Mutational analysis of a minibinder against a gammaproteobacterial dehydratase-related enzyme

A single histidine sat in a loop among the largely nonpolar residues of the binding site on the target, a gammaproteobacterial enzyme related to 3-hydroxymyristoyl/3-hydroxydecanoyl-(acyl carrier protein) dehydratase. The starting design was a 73-residue minibinder that met this site mainly through two helices. All structures and outcomes below were computed, and none was verified by experiment.

Target sequence: MQTQLPDFISFSEGLSDKEKPLLCGRFKLAADCIYLQGHFPSTPILPGVAQMDWVIQLAGQHWSTPTSIQRIEVLKFNDMILPGATVDLLIERKRDDCITFKYSDGDKALSSGRLVFN

Starting design: QNENEESPAFILLYYQSLNVVELADKYPSDFLKKMAKVAIKQIKEFQKKNKLSKLEEKMFKEVLKKLREVAAQ

The predicted pose of the binder on its target:
Amino acid sequence: MQTQLPDFISFSEGLSDKEKPLLCGRFKLAADCIYLQGHFPSTPILPGVAQMDWVIQLAGQHWSTPTSIQRIEVLKFNDMILPGATVDLLIERKRDDCITFKYSDGDKALSSGRLVFN
Amino acid sequence: QNENEESPAFILLYYQSLNVVELADKYPSDFLKKMAKVAIKQIKEFQKKNKLSKLEEKMFKEVLKKLREVAAQ
């Protein structure tokens, strides 16, 4: 079962520039992360499924949003997230049933998307 | 061999799609069905916008077959 969140270096809840609820985290991707132990033995890349599972879990923990997803929209994987990377994760609650997320490394976009809950 | 594209974008999409298939085999879920449908759409759009090598076409053909099976669950 995929329930382990990363070890956040920092994590805070606040408001975005549009005054929407916002989660801000920073983590370093550990080489022994369970999601890296798959069929990709020579290229351990953080799977997009794990990236989205973490977003769903965090939103649920902080905002009690459902784990059941109606739609996944505007999903982009701009670059790989590799072991040892220090990654910023931003999650914004656009409306009661809708969150957006962005994984980045400084100015470099790694992935982003929008989740709509049932 | 696709030396004309320098395709980190191909590699990334392919591996993310494979990961959906592999996780759905072990942990079937409605979420992974939805991920599979998204991956199919992304691969089809990539094929429209990019010239692919014979190897890349074969890799996408194989993963699309598996993604369709996941989406049909």
């Amino acid at each position: 079962m995929q329930t382990q969140l990363p070890d956040f270096i920092s994590f805070s809840e606040g408001l975005s520039d549009k005054e929407k609820p916002l989660l801000c985290g920073r983590f370093k991707l550990a080489a022994d992360c369970i999601y890296l132990q798959g069929h990709f033995p020579s290229t351990p890349i953080l799977p997009g499924v794990a990236q989205m599972d973490w977003v769903i879990q965090l939103a649920g923990q902080h905002w009690s949003t459902p784990t059941s997803i109606q739609r996944i929209e505007v999903l982009k994987f701009n670059d790989m997230i590799l072991p040892g990377a220090t990654v910023d994760l931003l999650i914004e609650r656009k409306r009661d049933d809708c969150i957006t997320f962005k994984y980045s490394d400084g100015d470099k976009a790694l992935s982003s998307g929008r989740l709509v809950f049932n | 061999q696709n030396e004309n594209e320098e395709s980190p974008a191909f590699i990334l999409l392919y591996y993310q799609s494979l990961n959906v298939v592999e996780l759905a085999d072990k942990y079937p879920s409605d979420f992974l069905k939805k991920m599979a449908k998204v991956a199919i759409k992304q691969i089809k759009e990539f094929q429209k916008k990019n010239k692919l090598s014979k190897l890349e076409e074969k890799m996408f053909k194989e993963v699309l077959k598996k993604l369709r099976e996941v989406a049909a669950q």

The binder's first helix lay against target loops carrying that histidine, His39, along with Pro47, Phe77 and Met80. Its second helix crossed the target's Val49, Met52 and Ile72 and made hydrogen bonds to the backbone of Ile69 and Leu75. Each round mutated the current lead, initially the starting design, and was judged against it.

In round 1, Val20Lys was a predicted regression from the current lead. Val20, in the binder's first helix, had only grazed the target's Val49, and the lysine variant could not be placed reliably. A long, charged side chain may have been a poor neighbor for that nonpolar surface. The mutation was discarded.

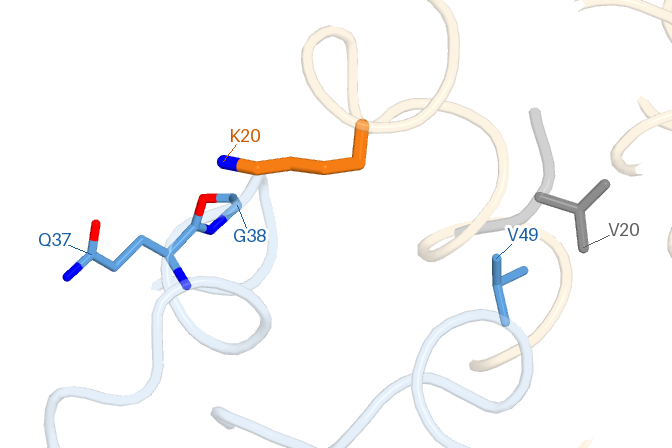
Val20Lys, overlaid on the earlier pose near target Gln37, Gly38 and Val49, with the old side chain in gray, the new one in orange and target residues in blue. The close-ups each come from a single predicted structure, whose polar contacts are dashed; the text goes by what most predictions agree on, which may be fewer bonds.

Taken as a pair, Asn19His+Tyr27Glu in round 2 appeared to favor binding strongly in the model. In the first helix, Asn19 had touched the target's Phe40 and Pro47, whereas His19 lay against Ile45 and Pro47. In the binder's connecting loop, Tyr27 had rested on the target's Met1, but Glu27 had no stable partner. The flat imidazole ring may have covered the nonpolar loop better than an amide, although the two mutations were not separated. This variant became the current lead.

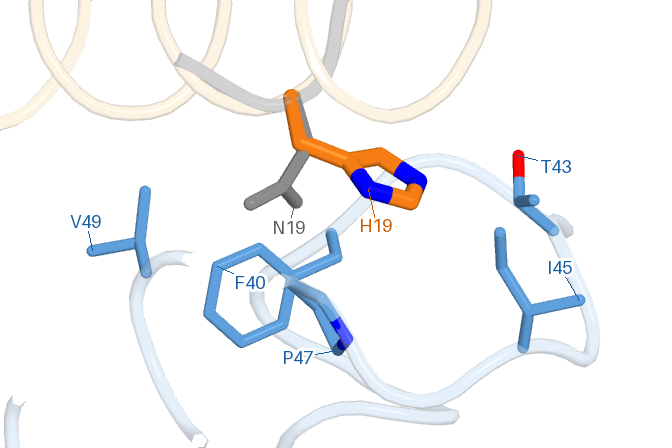
Asn19His beside target Phe40, Thr43, Ile45, Pro47 and Val49.

In round 3, Lys26Met+Gln42His seemed to diminish predicted affinity sharply. Lys26, in the first helix, had brushed the target's His39, and Gln42, in the second, had been hydrogen bonded to the backbone of Leu75. The variant's position on the target was uncertain, so neither mutation could be singled out. The lead was kept.

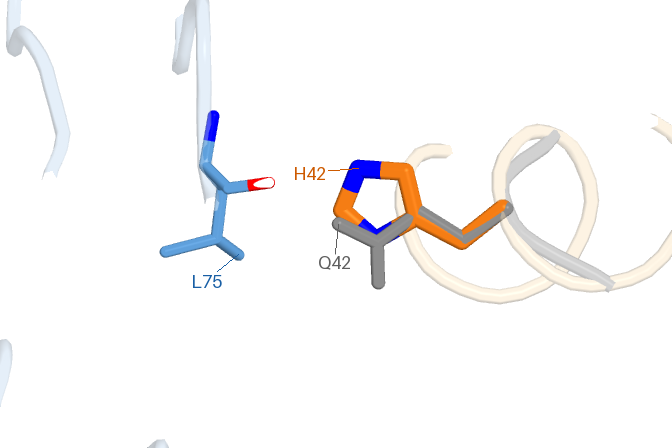
Gln42His, overlaid on the earlier pose beside target Leu75.

Carrying Ile11Tyr+Lys34Tyr in round 4, the modelled complex appeared far less stable than the current lead. The binder's Ile11 had rested on the target's Met80, while Lys34 had lain along Ile69 and Gln70 and bonded to the Ile69 backbone. No dependable arrangement emerged. Either bulky ring might have crowded the interface, and the pair was dropped.

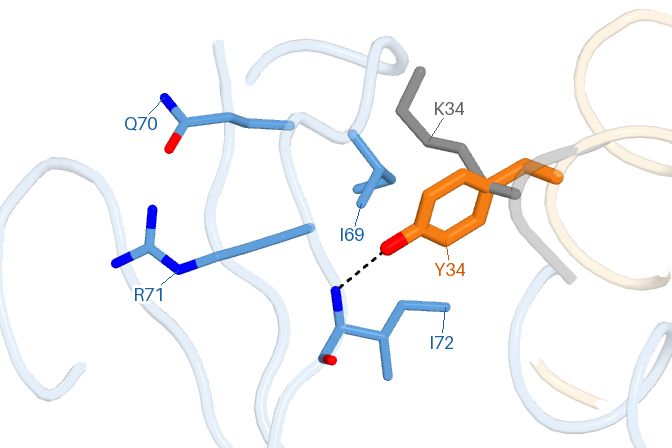
Lys34Tyr beside target Ile69, Gln70, Arg71 and Ile72.

For Asp30Asn in round 5, the prediction was that binding went down. Neither residue held a steady target contact from this second-helix position. Elsewhere, the binder's Glu27 gained a hydrogen bond to the backbone of target Met1, while Lys34 lost its bond to Ile69. The aspartate, one turn from Lys34, may have helped orient the lysine through its negative charge. The lead was unchanged.

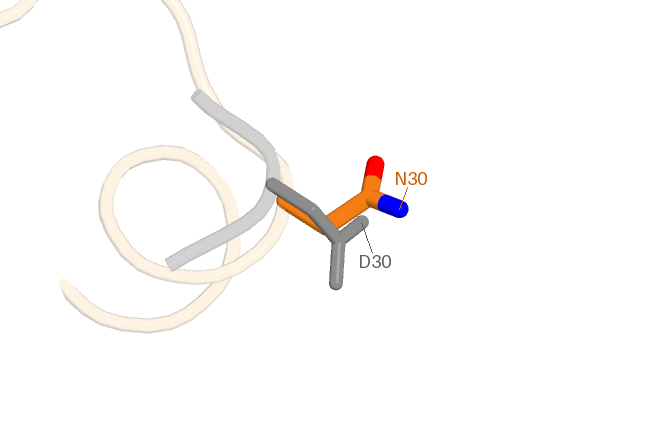
Asp30Asn, with no target residue close enough to be drawn.

In round 6, the model indicated that Gln16Thr+Leu32Met+Met35Trp+Gln42Trp greatly weakened the interface. The binder's Gln16 and Gln42 had bonded to the target backbone at Gly48 and Leu75, Leu32 had touched Val49, and Met35 had touched Met52 and Ile72. The variant found no reliable placement and was discarded. Threonine was perhaps too short to reach the backbone, or the tryptophans too large to fit.

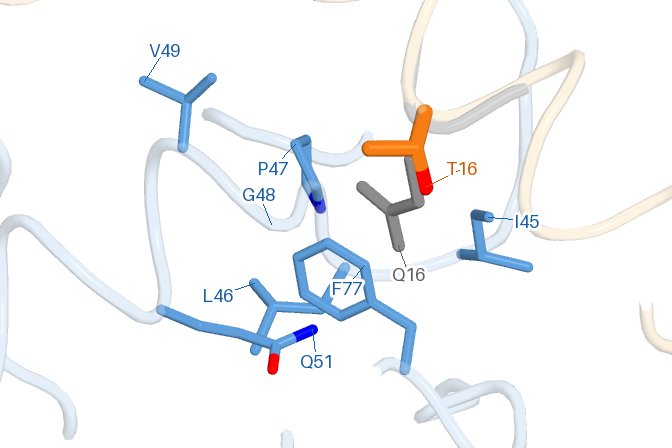
Gln16Thr, overlaid on the earlier pose near target Leu46, Pro47, Gly48 and Phe77.

In round 7, Leu23Phe was a large predicted improvement on the current lead. Leu23, late in the first helix, had reached the target's Met1 and Val49. Phe23 kept both and extended to Tyr35 and Pro47. The broader ring probably filled a hydrophobic hollow that leucine had only partly occupied, and aromatic rings generally sit well against proline and tyrosine. This variant became the current lead.

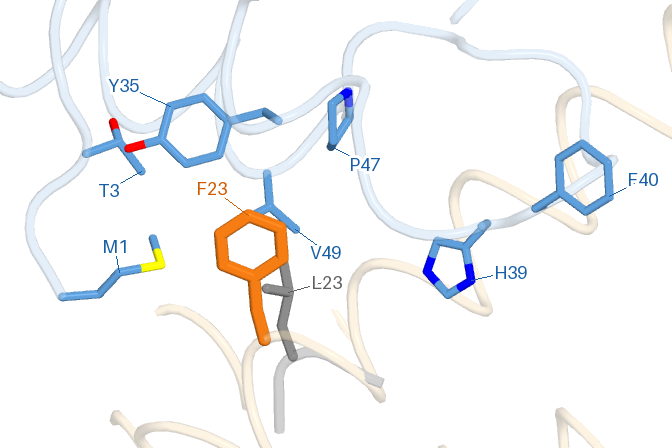
Leu23Phe among target Met1, Tyr35, His39, Phe40, Pro47 and Val49.

Taken on its own, Gln42Glu in round 8 was predicted to disfavor binding strongly. The binder's Gln42 had been hydrogen bonded to the backbone of target Leu75, but Glu42 hardly reached that residue. Because the side chains are nearly the same shape, the likely cause was chemical: an amide can donate a hydrogen bond to a backbone carbonyl, and a carboxylate cannot. The mutation was not kept.

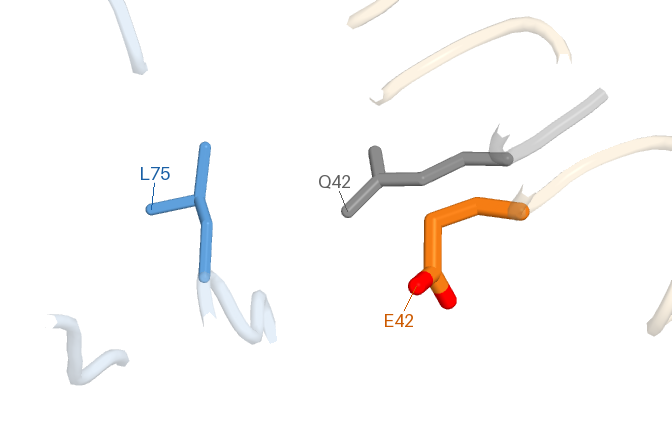
Gln42Glu beside target Leu75.

In round 9, Phe23Ile+Leu32Ile seemed to diminish modelled affinity greatly. Both isoleucines touched only the target's Val49, so position 23 lost Met1, Tyr35 and Pro47, and position 32 lost Met1. Neighboring contacts also shifted, with the binder's Phe31 trading Met1 for Ile69. Losing the ring's reach was a plausible cause, though it was not isolated. The lead stood.

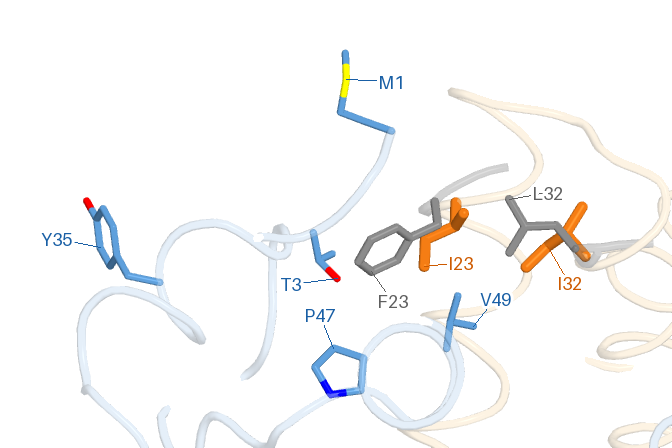
Phe23Ile+Leu32Ile near target Met1, Tyr35, Pro47 and Val49.

Carrying Phe31Tyr in round 10, the computed complex appeared less stable than the current lead. Phe31, in the second helix, had lain against the target's Met1, Met52 and Ile56. Tyr31 kept these and added Val49, including a hydrogen bond to its backbone. The added contacts did not explain the decline, although burying a hydroxyl may have cost more than the bond returned. Phenylalanine was retained.

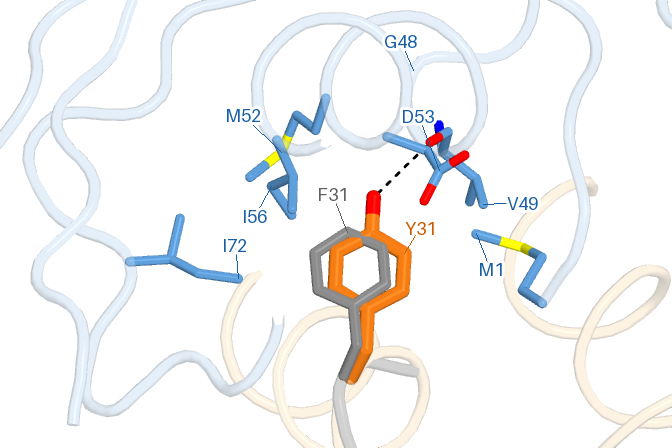
Phe31Tyr among target Met1, Val49, Met52, Asp53 and Ile56.

For Phe23Ala+Phe31Tyr in round 11, predicted binding fell steeply. The binder's Ala23 gave up the target's Met1, Tyr35 and Pro47 and scarcely reached Val49, while Tyr31 touched only Met52 and Ile56. Since Phe31Tyr alone had cost less, emptying the hollow at position 23 probably caused the further loss. The pair was dropped.

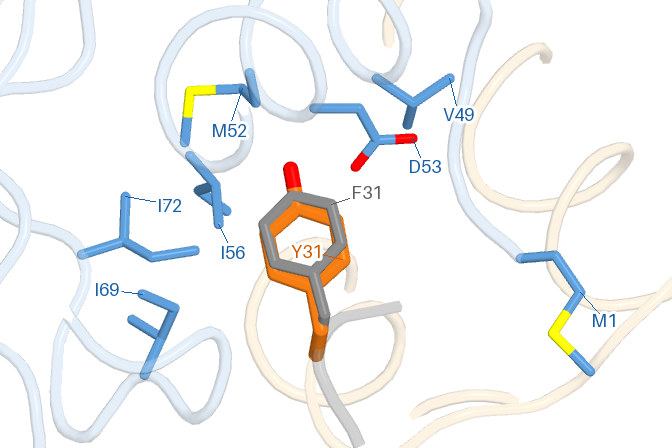
Phe31Tyr near target Met1, Val49, Met52 and Ile56.

In round 12, the model indicated that Leu32Phe weakened the interface. The new second-helix ring touched the same target residues as leucine, Met1 and Val49, while the binder's adjacent Phe31 lost Met1. The extra bulk seemed to disturb a neighbor without reaching new surface, and leucine was retained.

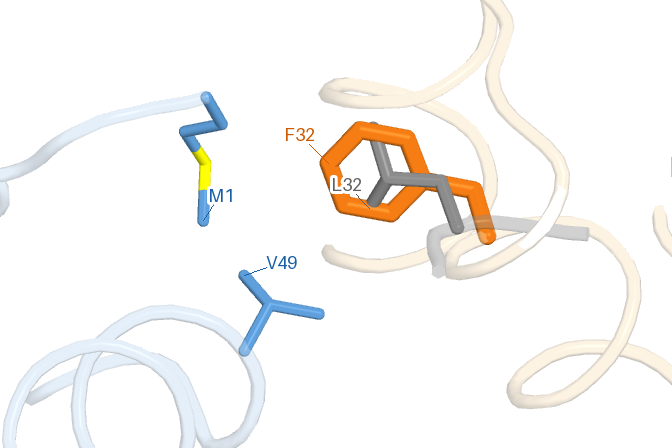
Leu32Phe beside target Met1 and Val49.

In round 13, Tyr15Arg+Val20Ala+Phe23Leu+Glu27Trp was a large predicted regression. In the lead, Tyr15 and Glu27 had only skimmed the target's Ile45 and Met1, Val20 had rested on Val49, and Phe23 had filled the hollow. The variant could not be positioned with confidence and was discarded. Undoing the gain of round 7 probably contributed, but the other mutations may have too.

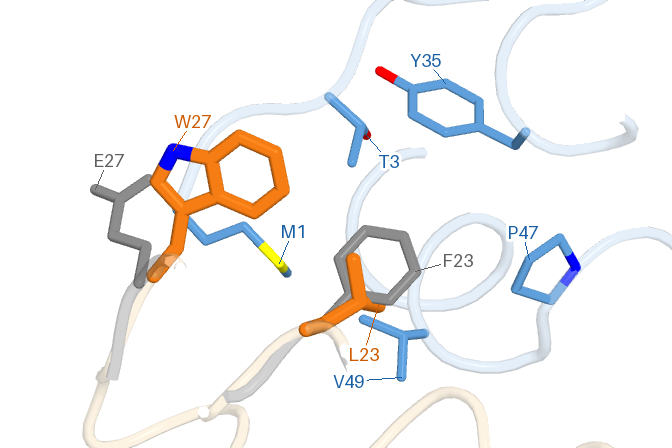
Phe23Leu+Glu27Trp, overlaid on the earlier pose near target Met1, Tyr35, Pro47 and Val49.

Taken together, Phe31Tyr+Met35Gln in round 14 were predicted to disfavor binding heavily. The binder's Met35 had sat among the target's Val49, Met52, Ile72 and Leu75, next to the patch covered by Phe31. Unlike Phe31Tyr alone, the pair gave no trustworthy placement, which suggested that a polar amide was ill suited to these hydrophobic surroundings. The lead was kept.

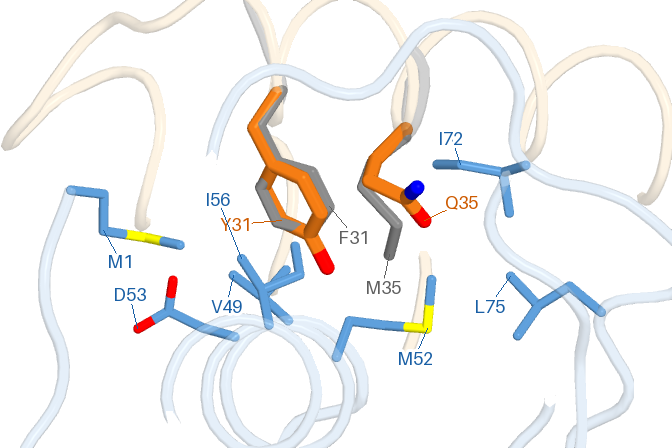
Phe31Tyr+Met35Gln, overlaid on the earlier pose near target Val49, Met52, Ile56, Ile72 and Leu75.

In round 15, Leu12Tyr+Asp30Glu+Leu32Phe+Lys34Glu seemed to diminish computed affinity sharply. The binder's Tyr12 kept leucine's contacts with target Phe77, Asp79 and Met80, adding Ile45 and a hydrogen bond to the Asp79 backbone. Glu34 moved from Ile69 and Gln70 to Arg71 and Ile72, bonding to the Ile72 backbone. Glu30 had no steady partner, and positions 23 and 32 both lost Met1. This mix of gains and losses did not account for so large a drop, though Leu32Phe had already been unfavorable alone. The set was dropped.

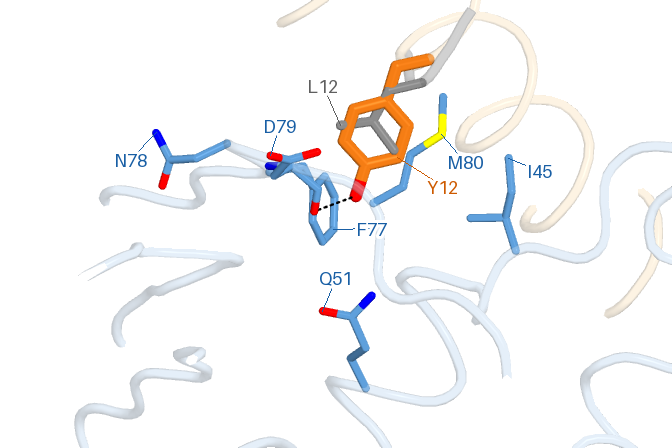
Leu12Tyr near target Ile45, Phe77, Asp79 and Met80.

Carrying Pro8Ser+Gln16Glu+Glu22Arg+Phe31Pro in round 16, the predicted complex appeared much less stable than the current lead. The binder's Pro8 and Glu22 had been marginal contacts of target Met80 and His39, but Gln16 had bonded to the backbone of Leu46 and Gly48, and Phe31 had covered Met52 and Ile56. The variant's placement was unresolved, and it was discarded. Glutamate lacks the amide's hydrogen bond donor and proline can distort a helix, so either might have been responsible.

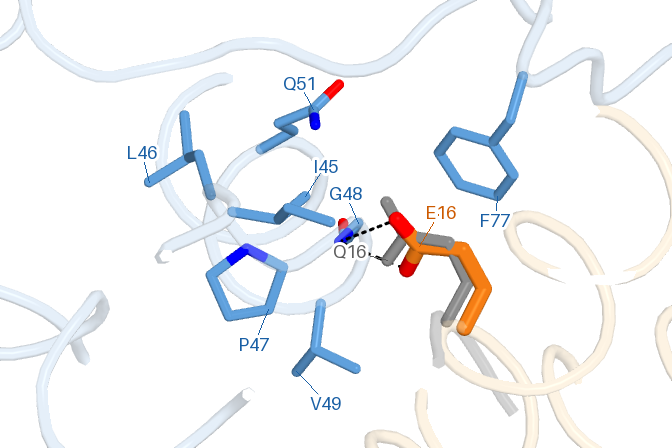
Gln16Glu near target Leu46, Pro47, Gly48 and Phe77.

For Leu12Phe+Phe31His in round 17, modelled binding was far down. The binder's Leu12 had fitted against the target's Phe77, Asp79 and Met80, and Phe31 against Met1, Met52 and Ile56. No credible arrangement was obtained. Extra bulk at position 12 or a polar ring at position 31 could have been at fault, and the lead stood.

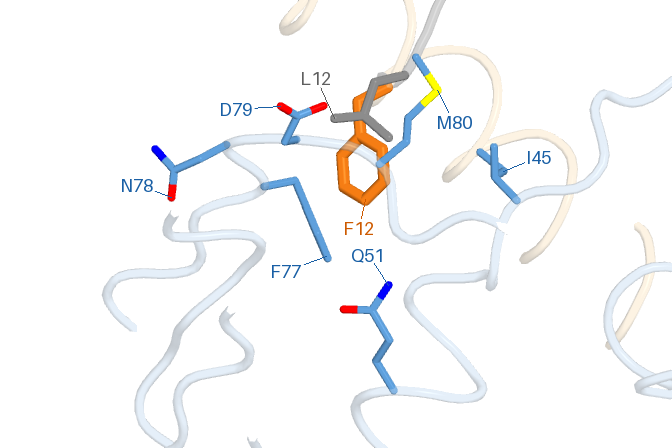
Leu12Phe near target Phe77, Asn78, Asp79 and Met80.

In round 18, the model indicated that Asp30Asn+Phe31Leu+Lys34Ile+Gln42His strengthened the interface. Along the second helix, Asn30 met the target's Ser68 and took over the hydrogen bond to the Ile69 backbone from Lys34. Ile34 lay across Ile69, Arg71 and Ile72, while Leu31 kept Met52 and Ile56 and exchanged Met1 for Asp53. His42 preserved the Leu75 backbone bond and also leaned on that residue, although the binder's Val38 lost Ile72. Asp30Asn had been unfavorable alone and Gln42His had been part of an unfavorable pair, so context evidently mattered. With no lysine to orient, position 30 may have been free to bond directly, but no mutation could be credited individually. This variant became the current lead.

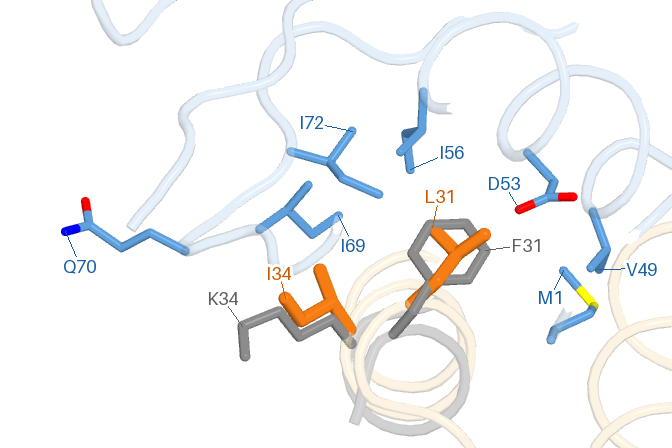
Phe31Leu+Lys34Ile near target Val49, Asp53, Ile56, Ile69, Gln70 and Ile72.

The best design overall was that of round 18, carrying Asn19His+Leu23Phe+Tyr27Glu+Asp30Asn+Phe31Leu+Lys34Ile+Gln42His. Its interface was modelled with confidence, and it was predicted to bind far better than the starting design.

Final design: QNENEESPAFILLYYQSLHVVEFADKEPSNLLKIMAKVAIKHIKEFQKKNKLSKLEEKMFKEVLKKLREVAAQ

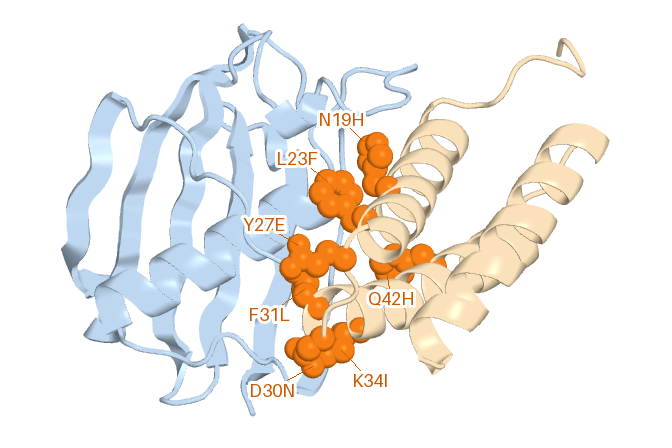
The whole final complex, with the target in pale blue, the binder in pale orange and side chains that differ from the start as orange spheres.

The predictions most clearly favored phenylalanine at binder position 23, against the target's Met1, Tyr35, Pro47 and Val49. Around it they favored nonpolar side chains of moderate size: leucine at 31 and 32 and methionine at 35 over the target's Val49, Met52 and Ile56, and leucine at 12 by Phe77 and Met80. Side chains able to donate hydrogen bonds suited the exposed target backbone, namely glutamine at 16 for Leu46 and Gly48, and glutamine or histidine at 42 for Leu75. Histidine at 19, and asparagine at 30 with isoleucine at 34, were supported only in combination with other mutations. The predictions argued against smaller side chains at 23, lysine at 20, glutamate at 42, phenylalanine at 32, and polar groups at 31 or 35, even where one added a hydrogen bond.